The target was cell division protein ZapA from Rhodospirillales.

Target sequence: MAQVNVTINGRHYDVACDDGQEEHLMKLAAFVDDRVAVLKQSVGSLSESHLMMMASLMIADELDEALIQLEEVQEGAASPKPSDHEGTATGPNPLEEKAANALEACASRLESIATRLEGA

Starting minibinder sequence: SGALRAASASLIRAVARVLKQGDLDEVVEEVARETAEEQFADIDDPEDKAYVKRLFDRYVERARRIVRWLLALERN

Computed backbone of the complex, before any changes:
Amino acid sequence: MAQVNVTINGRHYDVACDDGQEEHLMKLAAFVDDRVAVLKQSVGSLSESHLMMMASLMIADELDEALIQLEEVQEGAASPKPSDHEGTATGPNPLEEKAANALEACASRLESIATRLEGA
Amino acid sequence: SGALRAASASLIRAVARVLKQGDLDEVVEEVARETAEEQFADIDDPEDKAYVKRLFDRYVERARRIVRWLLALERN
């Protein structure tokens, strides 16, 4: 038996786990904490319980979307086309960087709009 | 990736600021569509263009869902 201390929203939790599961549990805790941090930056103040509930909803939404996509592939609703494309990229993914840059541009334009709306 | 996570955080904050002002989902959709058209115009490979557009749209839709839930929660 092992025990890991994980930190979520600045609070420490001692969690018992099977031997060999420590790194996995720490990874899951970091995944949760990342969602909490995003929510915290997006709203002025929410109680810790509301932040944790929202983080749980974000994760459940991601799971539900993944399950729906998996179900559609398995039933052939979206014809699964296995790609034999070279996926052997050894460097950074430039398409992900391009998507990230576009998301930042979209955010900037929306913030400009919000500023004008708040000034009215 | 770290860049996508940072961009997603920026987008959620921006969408929240806009939607706090009222029922402005159509504004968010229009800005996202225009931004994608401008940002991805130089991608020649149609598979790459479709992939990056799909990735962008997924993050925009996720941001809109999260913000709608967040605003509904604040009212309660």

None of these binders was made or tested, so every structure and binding effect described is a prediction.

## Step 1: L4K and V18K

The L4K/V18K variant was predicted to bind more weakly than the reference, the best design so far, which at this point was the starting sequence. Both mutations lay in the binder's first helix. K4 formed a salt bridge with target E96 but gave up the leucine's packing on A99 and A100, while K18 met target I113 instead of L110 and A114. Charged side chains probably suited these nonpolar surfaces poorly, and neither was kept.

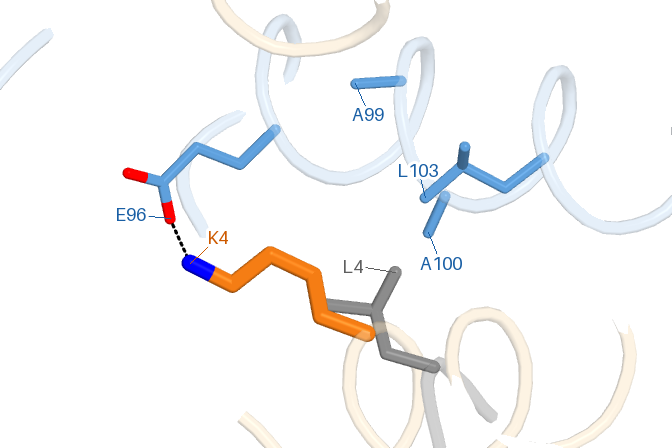
L4K near target E96, A99, A100 and L103, with the old side chain in gray, the new in orange and target residues in blue. The close-ups each come from a single predicted structure, whose polar contacts are dashed; only those that persist from model to model count as bonds in the text.

## Step 2: Q21K and D42E

Carrying Q21K and D42E, the binder was expected to bind much like the reference. K21 still rested on target L117 and also reached E118, whereas E42, in a loop, lost the aspartate's salt bridge to target K98. The effects may have been small or offsetting. The reference stood.

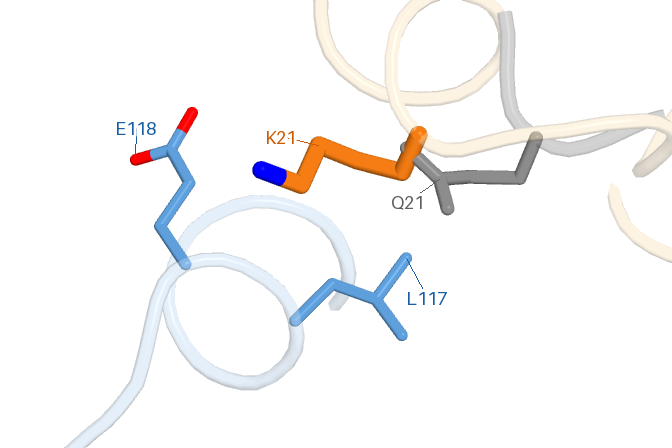
Q21K beside target L117 and E118.

## Step 3: S10R and L70A

S10R and L70A left the binder with tighter predicted binding, and the pair became part of the reference. In the first helix, S10 had hydrogen-bonded to target E104. The longer, positive arginine formed salt bridges with E104 and E111 and lay across A107 and S108. In the third helix, A70 retained contact with target V43 but lost M54. Charge pairing offered a plausible explanation, although the two mutations' contributions could not be separated.

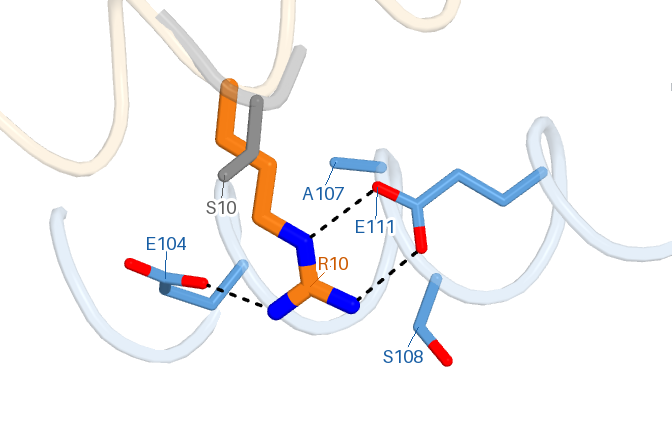
S10R with target E104, A107, S108 and E111.

## Step 4: E34D

After E34D, modelled binding moved neither up nor down. The second-helix glutamate had formed a salt bridge with target R109, which the shorter aspartate only grazed. That bridge appeared dispensable, perhaps because binder E38 also paired with R109. The mutation was not adopted.

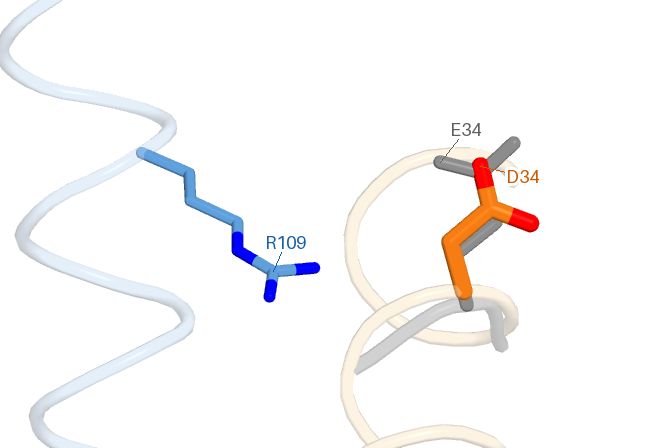
E34D next to target R109.

## Step 5: S1Y

Against the reference, the S1Y variant was a weaker binder by prediction and was discarded. Serine and tyrosine alike merely brushed target E96 from the binder's N-terminus. Elsewhere, binder R62 gained a salt bridge to target E62 and binder R58 lost one to target E65, but the contacts gave no clear cause.

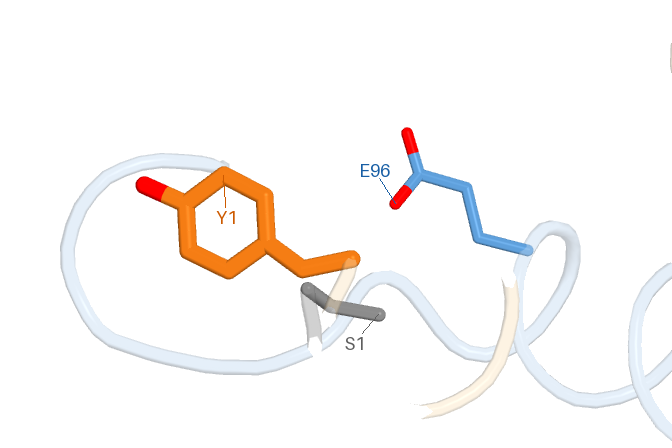
S1Y near target E96.

## Step 6: K20R and V31T

With K20R and V31T, computed affinity was essentially that of the reference, which was retained. R20 preserved the lysine's hydrogen bond to the backbone of target S42. T31, similar to valine in shape but more polar, stayed against target L110 while losing R109. These conservative replacements seemed to preserve enough of the original fit.

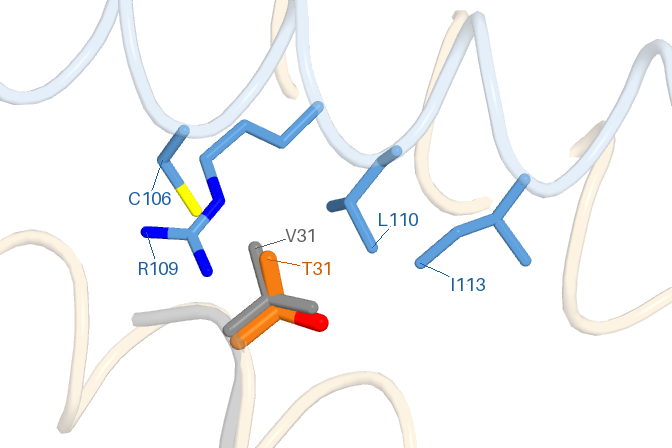
V31T among target C106, R109, L110 and I113.

## Step 7: S8F

S8F was predicted to leave the binder holding the target more tightly, and it was carried into the reference. Neither side chain at this first-helix position made a lasting target contact. Elsewhere, binder Y59 and R62 gained packing against target E65, and binder R5 lost its salt bridge to target D34. The phenylalanine may have acted indirectly, through the packing of the binder's own helices.

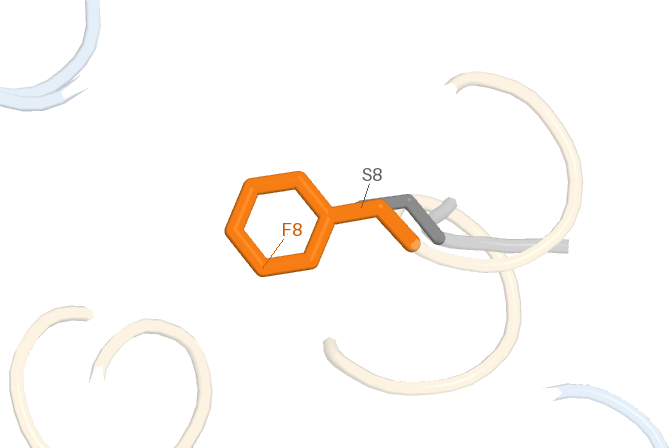
S8F, with no target residue close enough to be drawn.

## Step 8: D48Y and F56M

Following D48Y and F56M, both in the third helix, predicted binding stayed about level. Y48 added target P82 and H85 to the existing contact with L95. M56 kept target A102 but lost the ring's contacts with L103 and C106. A gain at one site may have balanced a loss at the other, and the reference was unchanged.

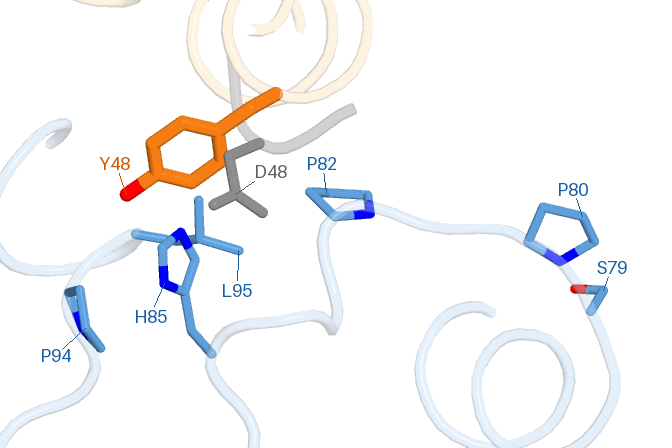
D48Y with target S79, P80, P82, H85, P94 and L95.

## Step 9: R13S

The R13S variant and the reference were computed to bind about equally. The arginine had packed against target Q41 and hydrogen-bonded to it, whereas the serine bonded to neighboring S42. A long, charged side chain seemed unnecessary here, but the reference kept R13.

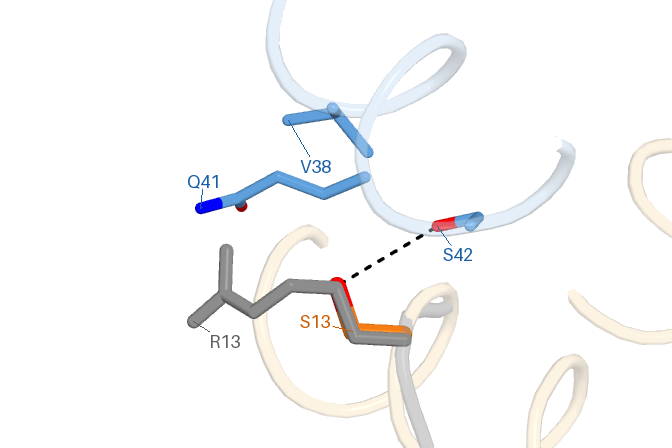
R13S near target V38, Q41 and S42.

## Step 10: E38L

Bearing E38L, the binder was predicted to be no different in affinity, and the mutation was set aside. Leucine could not reproduce the glutamate's salt bridge to target R109 and found no other stable partner. As with binder E34, a single bridge to this arginine appeared expendable.

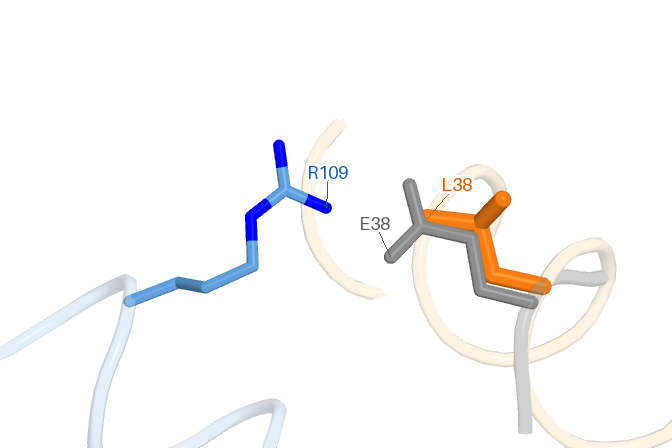
E38L beside target R109.

## Step 11: R65E

R65E left the binder with weaker expected binding and was rejected. The third-helix arginine had formed a salt bridge with target D61, while the glutamate made no persistent contact. Nearby, binder R62 also lost its packing on D61. Placing a negative charge opposite this acidic part of the target probably replaced attraction with repulsion.

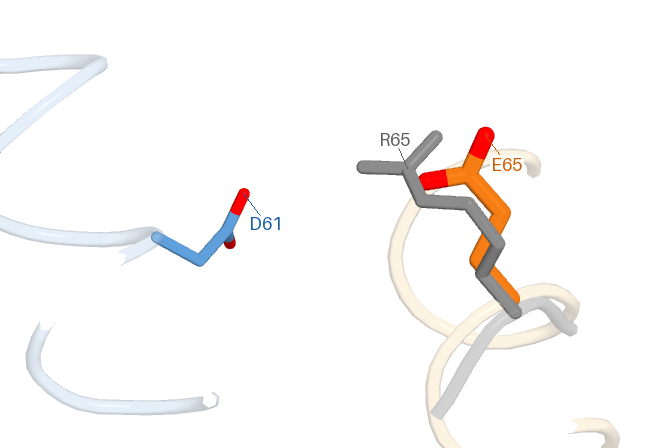
R65E opposite target D61.

## Step 12: Q21Y and A70L

Modelled binding moved downward after Q21Y and A70L, so neither was retained. Y21 touched target L117 and E118, as lysine had. The restored L70 added target L39 and M54 to V43, but binder K20 lost its hydrogen bond to the backbone of target S42. The extra bulk may have disturbed the local fit, though either mutation could have been responsible.

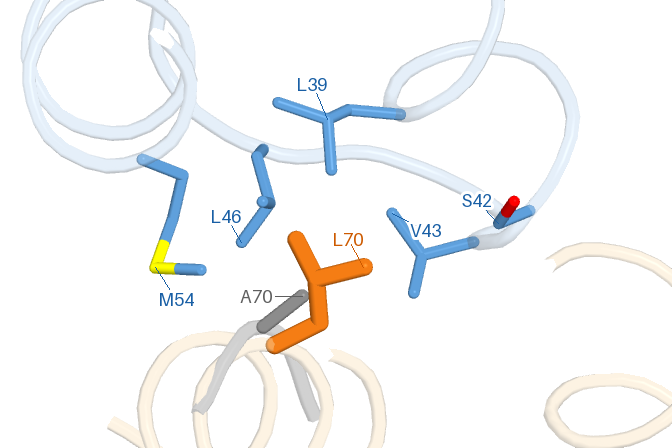
A70L among target L39, S42, V43, L46 and M54.

## Step 13: A7R and E74Y

The A7R/E74Y variant fell below the reference in predicted affinity and was dropped. R7 kept the alanine's contacts with target A100, L103 and E104 and added a salt bridge to E104, while binder R10 lost target S108. Y74 remained against target S45 but no longer hydrogen-bonded to it. Crowding between the arginines or the missing bond may have outweighed the new bridge.

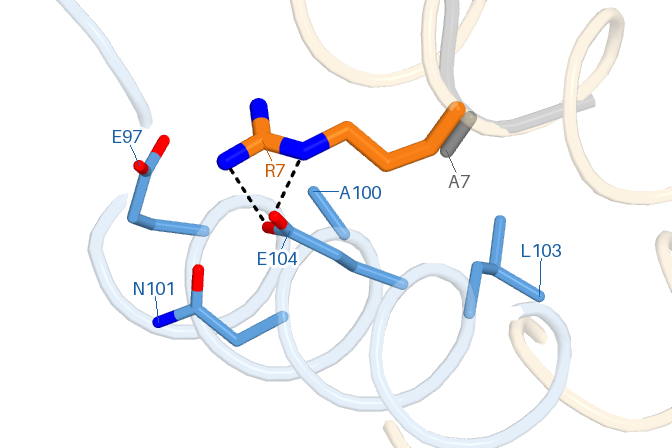
A7R with target E97, A100, N101, L103 and E104.

## Step 14: L55A and F56W

Carrying L55A and F56W, the binder was expected to be weaker than the reference, which remained in place. A55 no longer reached target E96 and A99, and binder V52 lost target K98 and A99. W56 met target A102, L103 and C106, just as phenylalanine had. The smaller alanine, the larger ring or both probably loosened the third helix's packing.

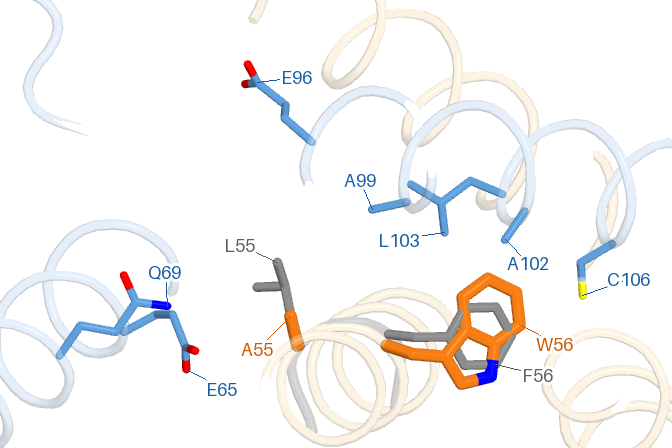
L55A and F56W with target E65, Q69, E96, A99, A102, L103 and C106.

## Step 15: A70G

A70G left the binder attached less tightly in the prediction, so alanine stayed. Its methyl group had rested on target V43, whereas glycine scarcely reached V43, L46 or M54. Glycine also tends to destabilize helices. Together with the leucine variants, this suggested a preference for a small nonpolar side chain.

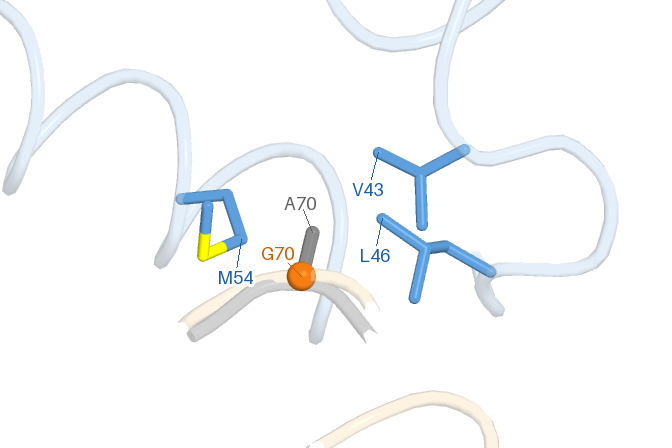
A70G near target V43, L46 and M54.

## Step 16: K20Y and Q39M

With K20Y and Q39M, computed binding declined, and the reference was kept. Y20 lost the lysine's hydrogen bond to the backbone of target S42 and its packing on V43. M39 added target N101 to A102 and A105. Since arginine had preserved that bond in a tolerated variant, tyrosine seemed the likelier cause, although it was never tried alone.

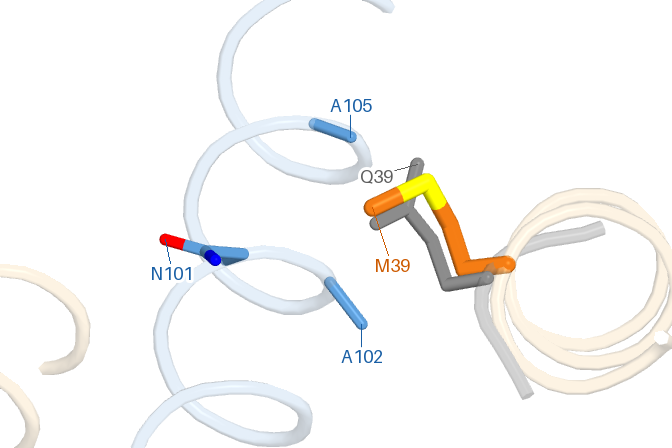
Q39M beside target N101, A102 and A105.

## Step 17: D45S

The D45S variant matched the reference in predicted binding and did not replace it. The aspartate had formed a salt bridge with target K81, which the serine did not engage. Both positions lay in loops, where mobility and exposure to water may have made the pairing worth little.

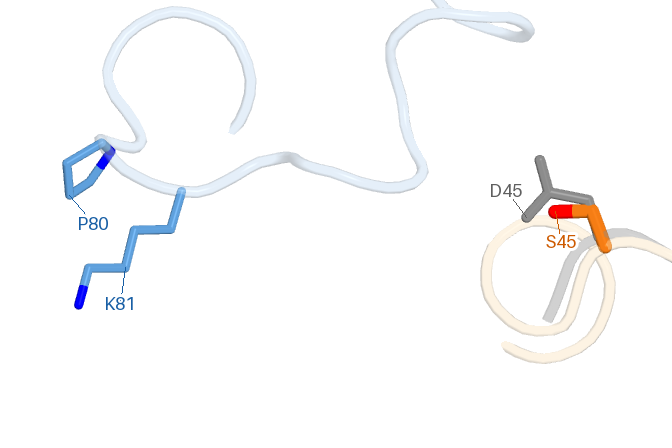
D45S near target P80 and K81.

## Step 18: R13Q and V60Y

Carrying R13Q and V60Y, the binder was modelled as weaker than the reference, and neither mutation was adopted. Q13 kept the hydrogen bond to target Q41 but lost the packing against it. Y60, like valine, only skimmed target L103. The tolerance of serine at binder position 13 cast suspicion on the bulky tyrosine, but the contacts did not settle the matter.

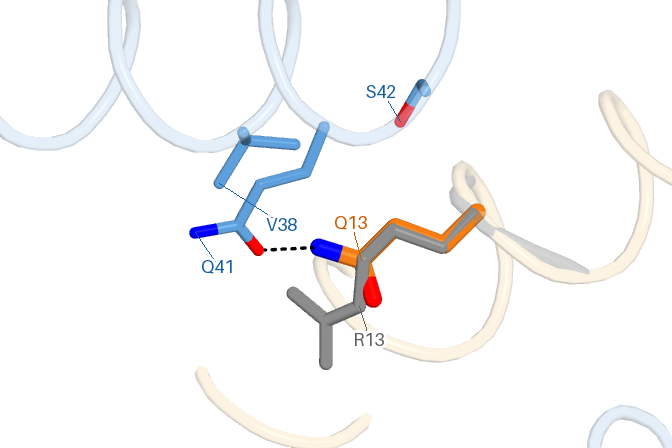
R13Q with target V38, Q41 and S42.

## What the predictions favored

The best design combined S8F, S10R and L70A. It had a confidently modelled interface and was predicted to bind far better than the starting design.

Final sequence: SGALRAAFARLIRAVARVLKQGDLDEVVEEVARETAEEQFADIDDPEDKAYVKRLFDRYVERARRIVRWALALERN

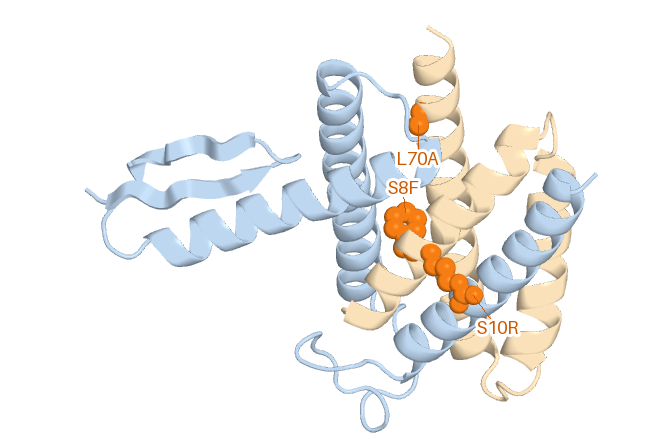
The final complex, with the target in pale blue, the binder in pale orange and side chains differing from the start as orange spheres.

The predictions favored nonpolar side chains along the target helix running from L95 to L117, supplied by binder L4, L11, V18, L55 and F56. Binder I66, W69 and L73 covered another patch around target M54 and M58, though these were never varied. Positive residues suited the acidic sites, with binder R10 facing target E104 and E111, and binder R65 facing target D61. Lysine or arginine at binder position 20 reached the backbone of target S42. Alanine was favored at binder position 70, and phenylalanine at position 8 despite its lack of direct contact.

Salt bridges from binder positions 34, 38 and 45 appeared individually dispensable. The predictions argued against an acid at binder position 65, glycine at 70 and tyrosine at 1. From paired mutations, they argued more tentatively against lysines at 4 and 18, tyrosine at 20, and shrinking L55 while enlarging F56.